# Substitutions in an antibody Fv against a VOC domain-containing protein

The target was a VOC domain-containing protein from the Terrabacteria group: MRGLIVNENKVKDVRANVRDLEKAVKWYEEVLGYTVAASWPPEQPNYVHFEHEGGAMFGLMEHENYPSPGRFNFYVDDVDTLWQKFKGKADIVEELFSTPYGSRKFTILDIDGNELGFVQDDL

The starting Fv, with heavy (HC) and light (LC) chains each numbered sequentially: VH: EVQLVESGAEVKKPGSSVKVSCKASGGDFRRAYYSWVRQAPGQGLEWMGRILPLAGLIRYAQKFQGRVTITADESTSTAYMELSSLRSEDTAVYYCARGDLGTYPGAMEYWGQGTTVTVSS VL: QSALTQPASVSGSLGQSVTISCTGTSSFDLSNRYVSWYQQHPGKAPNLMIYDTTRASGVSNRFSGSKSGNTASLTISGLQAEDEADYYCSSQDDSSRLVFGGGTKLTVL

Backbone model:
């Protein structure tokens, strides 16, 4: 058998667990410039996701187990411009650097300690 | 009502080490930065380093890299700073300071009263 | 020396206003960084007054922070005797290391 496709599943969304949804949304809007696309449930939201330009949706879930373990990595078109914008306004885990495998990236913490990576592939 | 209580004054000989403790009460110990800031007599404030217990994230000022070790014990809500190879120039008041995660980077809202460390022969 | 430059001293008369400056370098540019301000009376721990343009809890509205380009400023209006203290600016570098300015002694005349 040739050409067997091993992974046909697509990631639909990912969620970062946060302490207080309203405060976290405000932080993402003000620091990262994100825009809420949807929230649930309507009367007392415990979940939002943000506007995105493709790939998996990124959202926040109000949850007692915050932060989420691991790191949320985002592809970006211009990581150097984002670095200049964010480096003075967020807690830094890893400053901007070039990887040995051809990308540039940096990593920050959100308001609740979720790791957010921003990655530009080498071109 | 976050409070930071530091350990008592120390008199040390040159070449020895000192370990200062900072016990925190109130707030969430894991989700805050604990910085160590020293002040030599008649001098300004000098940041030495900090730890975020939640992520195990530690940063040292370049001047102290290799001589300072900053740790945290979550079970006792206590941060520690150890300074080795002491010299007379290390005579200072050593403050612990706390800034909560998710505030403006680098803001230290809560301060201990300071620990005097005297290095003399 | 420190990457943040403050005047060694400033003075002002009771009831007047005074401004304390904090200037970065070309490699430590404050235009894109938060700047915090601390007050310290003799023999006491420092006290956070301002982070960026926000007053810390319990701080009088006579204190305000501002920033223009690579220079941050702390302005104290309606000077009172208790404002006589040392003042430090602080910011963080690209690796989340903090830096203090050299400090400014405010004398109230």

Nothing was measured in the lab: the structures were predicted, and each effect was judged by how the model scored the interface.

## HC R59E and LC S96Y

In the starting design, the first parent, HC R59 and LC S96 hydrogen-bonded to the backbone of target V93 and I92, respectively. The candidate with glutamate and tyrosine scored far below the parent and was dropped. The model could not place it reliably, so neither substitution could be singled out.

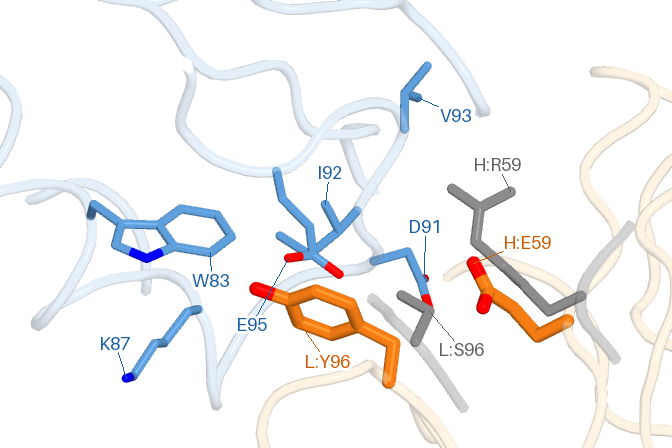
HC R59E and LC S96Y near target I92, V93 and E95, with old side chains gray, new ones orange and target residues blue. The close-ups each come from a single predicted structure, whose polar contacts are dashed; the text counts only contacts that most of the models share.

## HC R31V and HC L101S

HC R31 lay against target Y66 and bonded to its backbone, while HC L101 in CDR-H3 rested on target D112. Shortening both was predicted to be severely damaging, and the parent stayed. No dependable structure emerged to explain why.

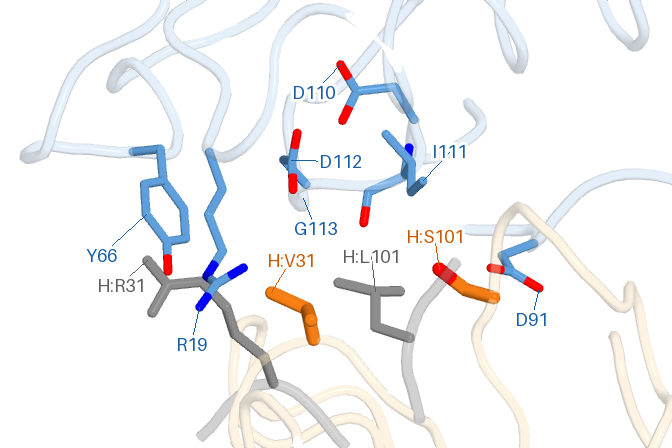
HC R31V and HC L101S near target R19, Y66 and D112.

## LC S96K

Lysine alone replaced the CDR-L3 serine bonded to the backbone of target I92. This candidate came out far behind in the prediction and was discarded. Its placement was uncertain, but a long, charged side chain may not fit where serine approached the target's main chain.

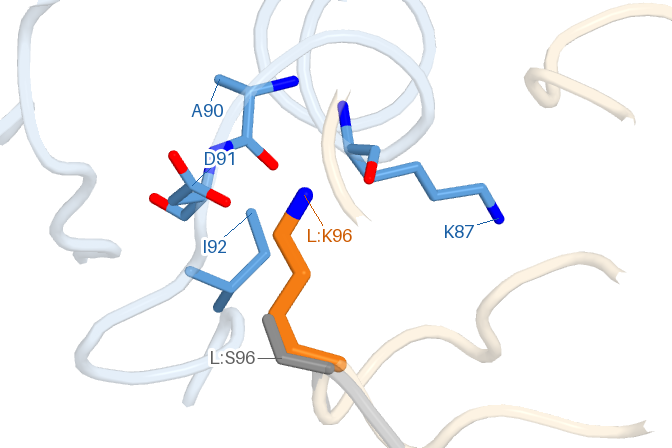
LC S96K laid onto the parent's pose, beside target K87, A90, D91 and I92.

## HC R59L

Leucine removed the group through which HC R59 bonded to the backbone of target V93. The substitution was predicted to be tolerated, though it was not kept. Leucine found no stable partner, and LC Q92 and LC S96 lost their hydrogen bonds. New contacts may have compensated, including HC L57 against target V93 and a bond from the HC L101 backbone to target R19.

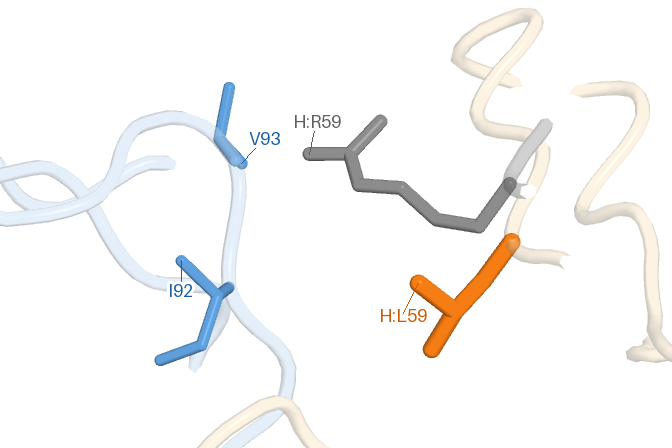
HC R59L beside target I92 and V93.

## HC R31V and LC S95D

These substitutions replaced the arginine on target Y66 and the serine hydrogen-bonded to target E95. The candidate scored about level with the parent, which remained. HC V31 leaned on target R19, while LC D95 put its negative charge beside target E95. Any repulsion was perhaps offset by gains elsewhere, such as a bond from HC D28 to target Y66.

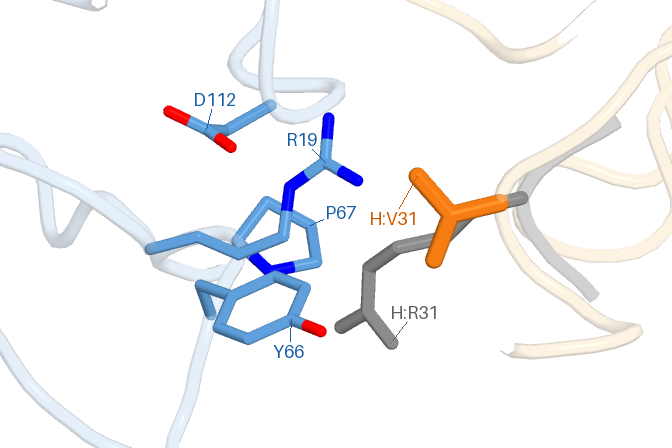
HC R31V among target R19, Y66, P67 and D112.

## HC R31I and LC S96V

Branched hydrophobic residues replaced the side chains bonded to the backbone of target Y66 and I92. The prediction hardly moved, and neither was adopted. Each kept its target partner through nonpolar contact, while HC R30 took over the bond to target Y66 and HC R59 formed a salt bridge with target E95. Small size may therefore matter more at LC 96 than the hydroxyl.

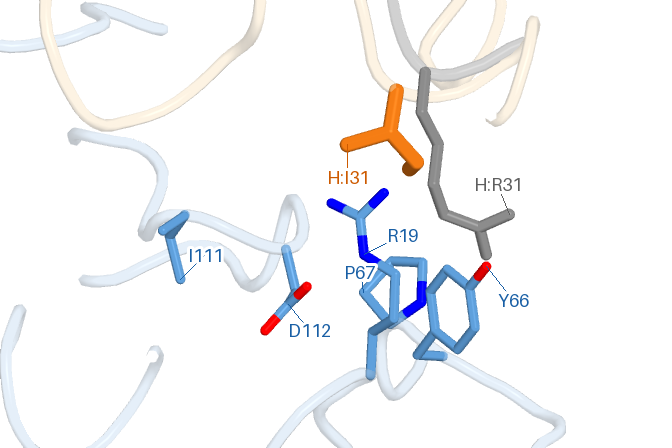
HC R31I near target R19, Y66 and P67.

## LC D94Y

LC D94 sat against target W83 and K87, forming a salt bridge with the lysine. Tyrosine was predicted to destabilize the complex and was rejected. The ring touched target K87 and G88, but the charge pair was gone, as was the LC Q92 bond to target A90. Ring contact probably could not repay those polar losses.

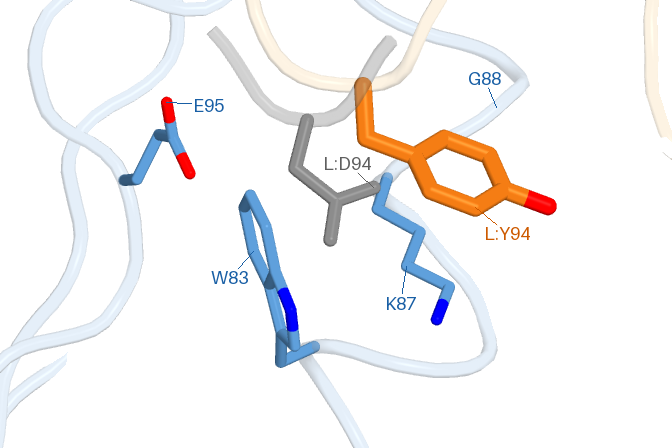
LC D94Y beside target W83, K87, G88 and E95.

## HC R59Q

A neutral amide replaced the arginine that reached the backbone of target V93. The candidate came out roughly even and did not displace the parent. Glutamine only grazed target I92, while LC S96 gained a bond to the backbone of target A90. As with leucine, the arginine's bond appeared dispensable.

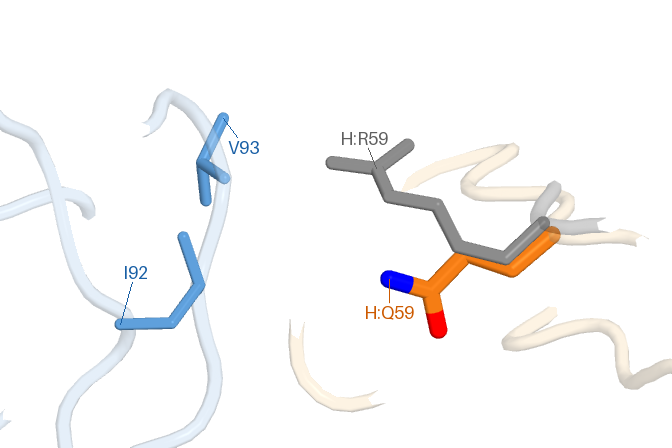
HC R59Q beside target I92 and V93.

## HC L101R and LC Q92V

HC L101 contacted target D112, and LC Q92 bonded to the backbone of target A90. With arginine and valine there, the candidate scored far below the parent and was set aside. Arginine near an aspartate might look attractive, but the model gave no trustworthy arrangement in which to assess either substitution.

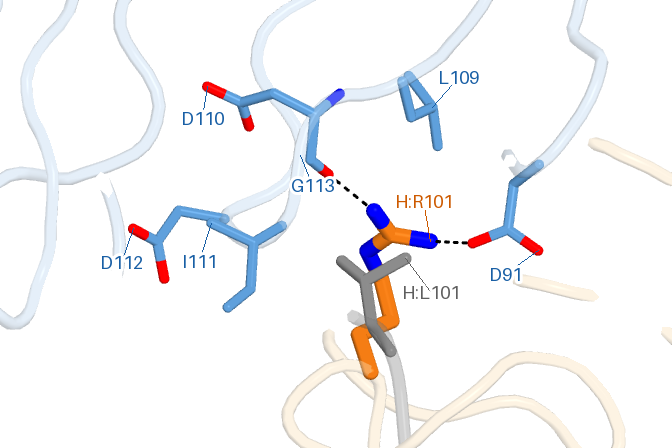
HC L101R near target D91, D110 and D112.

## HC R50G and HC L101M

HC R50 only brushed target D91, whereas HC L101 rested on target D112. Glycine and methionine together were predicted to be damaging, so the parent stood. The Fv shifted: HC G50 had no lasting contact, HC M101 merely skimmed target L109 through G113, and LC Q92 lost its bond to target A90. Either substitution could have unsettled the fit.

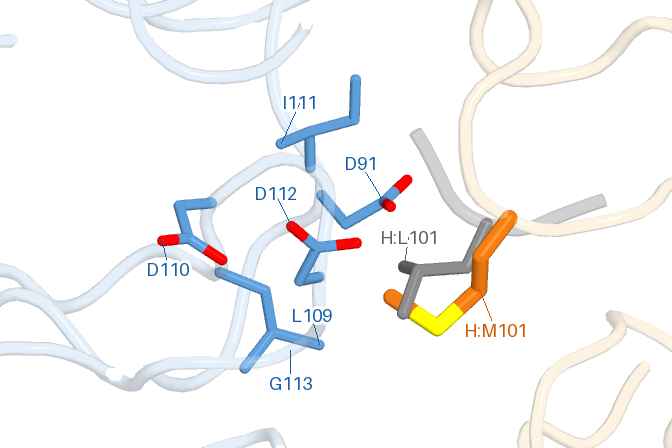
HC L101M near target D91 and L109 through G113.

## HC L101H and HC P105M

Both substitutions fell in CDR-H3, where leucine met target D112 and proline lay on target K89 and A90. The candidate came out behind and was not retained. Yet HC H101 hydrogen-bonded to target D91 and the backbone of target I111, and HC M105 contacted target A90 and D91. These contacts did not explain the decline, although burying a polar ring or losing proline's rigidity might.

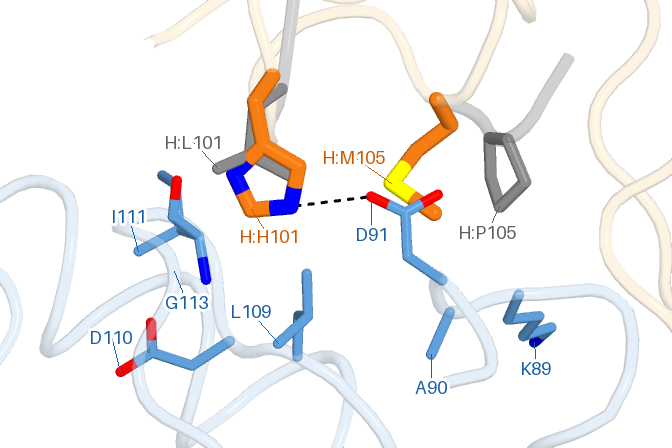
HC L101H and HC P105M near target K89, A90, D91 and I111.

## LC R33K and LC S95V

LC R33 sat near the like-charged target K87, and LC S95 bonded to target E95. Lysine and valine were predicted to be tolerated, without being carried forward. LC K33 made only glancing contact with target G88, and LC V95 lay against target E95. Reduced repulsion may have balanced the lost hydrogen bonds to target E95 and A90.

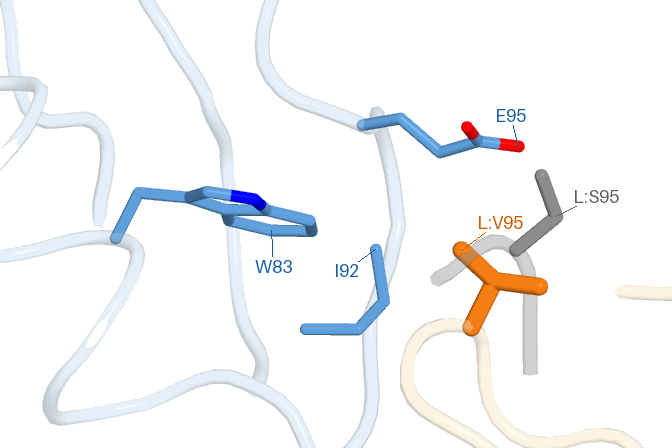
LC S95V beside target W83, I92 and E95.

## HC R31K and HC T103S

HC R31 engaged target Y66, while HC T103 had no consistent partner. This conservative pair scored above the parent and replaced it. HC K31 stayed against target Y66 and bonded to the backbone of both target E64 and Y66, whereas HC S103 made only faint contacts.

Nearby, HC L101 gained contact with target G113 and a bond from its backbone to target R19. HC P105 traded target A90 for I111, and HC R59 lost its bond to target V93. The benefit could have come from lysine's extra bond, a better-seated CDR-H3, or both.

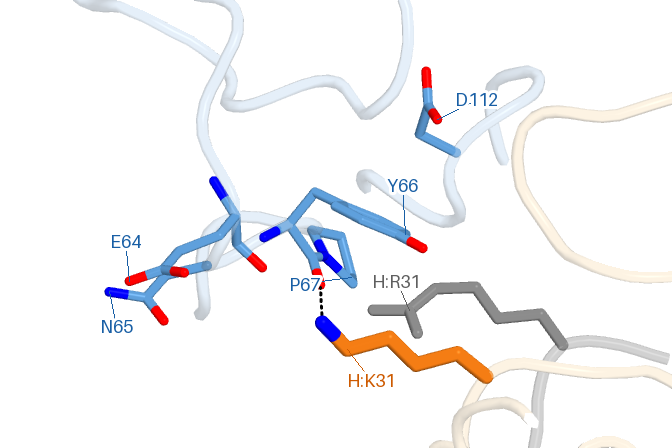
HC R31K beside target E64, N65, Y66 and P67.

## HC L101T

In the new parent, HC L101 covered target D112 and G113, with its backbone bonded to target R19. Threonine alone was predicted to destabilize the complex greatly, so leucine stayed. Threonine preserved the contacts with target R19 and D112 but missed G113. Leucine's nonpolar shape and reach probably mattered, consistent with the setbacks of all four paired candidates that replaced it.

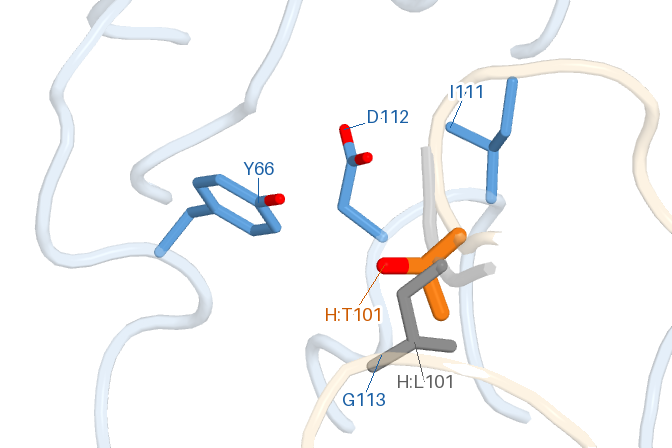
HC L101T near target Y66, I111, D112 and G113.

## LC Q92K

LC Q92 hydrogen-bonded to the backbone of target A90. Lysine was predicted to be advantageous and joined the parent. It kept that bond, added another to the backbone of target K87, and lay along target K89. Despite the neighboring positive charges, its ammonium group apparently suited the carbonyl oxygens of this stretch.

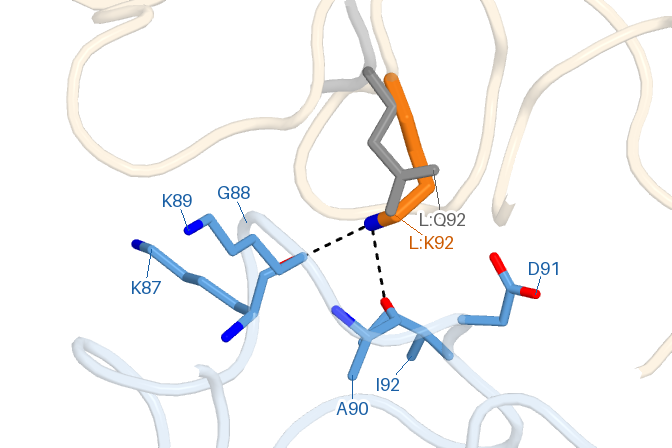
LC Q92K alongside target K87 through I92.

## HC L54I and HC A55K

In CDR-H2, HC L54 rested on target P67, and HC A55 made no persistent contact. The candidate with isoleucine and lysine came out ahead in the prediction, and both were kept. HC I54 remained on the proline, while HC K55 reached target E115 to form a salt bridge. That charge pair was a plausible cause, though neither substitution was tested alone.

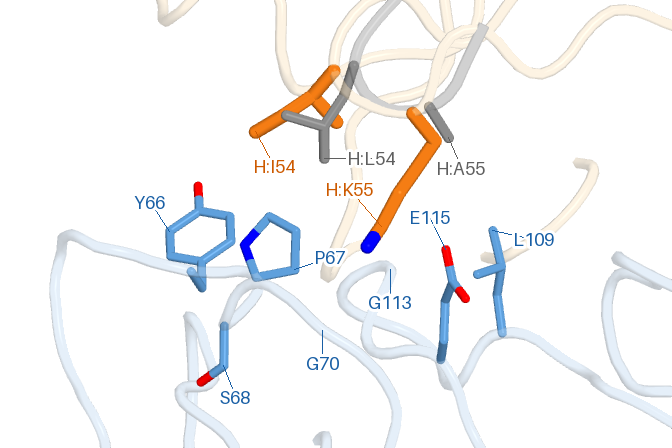
HC L54I and HC A55K near target P67, G113 and E115.

## The design with HC R31K, L54I, A55K, T103S and LC Q92K

This last candidate was the best overall and scored far above the start, with a confidently predicted interface: VH: EVQLVESGAEVKKPGSSVKVSCKASGGDFRKAYYSWVRQAPGQGLEWMGRILPIKGLIRYAQKFQGRVTITADESTSTAYMELSSLRSEDTAVYYCARGDLGSYPGAMEYWGQGTTVTVSS VL: QSALTQPASVSGSLGQSVTISCTGTSSFDLSNRYVSWYQQHPGKAPNLMIYDTTRASGVSNRFSGSKSGNTASLTISGLQAEDEADYYCSSKDDSSRLVFGGGTKLTVL

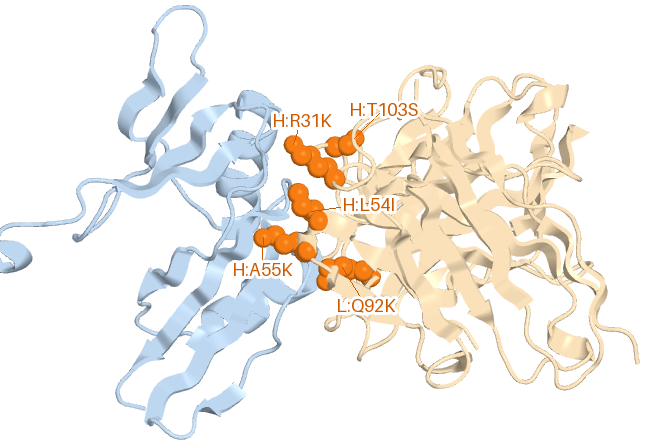
The whole final complex, with the target pale blue, the binder pale orange and side chains that differ from the start as orange spheres.

The predictions favored lysines that reached target backbone oxygens or an unpaired acid. The clearest was LC K92, at target K87 and A90. HC K31, at target E64 and Y66, and HC K55, at target E115, each arrived with a second substitution. The predictions also favored keeping leucine at HC 101 against target D112 and G113, aspartate at LC 94 opposite target K87, and a small residue at LC 96 beside target I92.

The final model also placed HC I54 on target P67, HC Y33 and HC R50 on target D91, HC G102 and HC P105 on target I111, and LC Y34 on target K89, though none was probed individually. HC 59 accepted leucine or glutamine, and HC 31 and LC 95 accepted varied replacements within pairs. The substitutions most clearly disfavored were threonine at HC 101, lysine at LC 96 and tyrosine at LC 94, and the paired results argued against any of the other replacements tried for HC L101.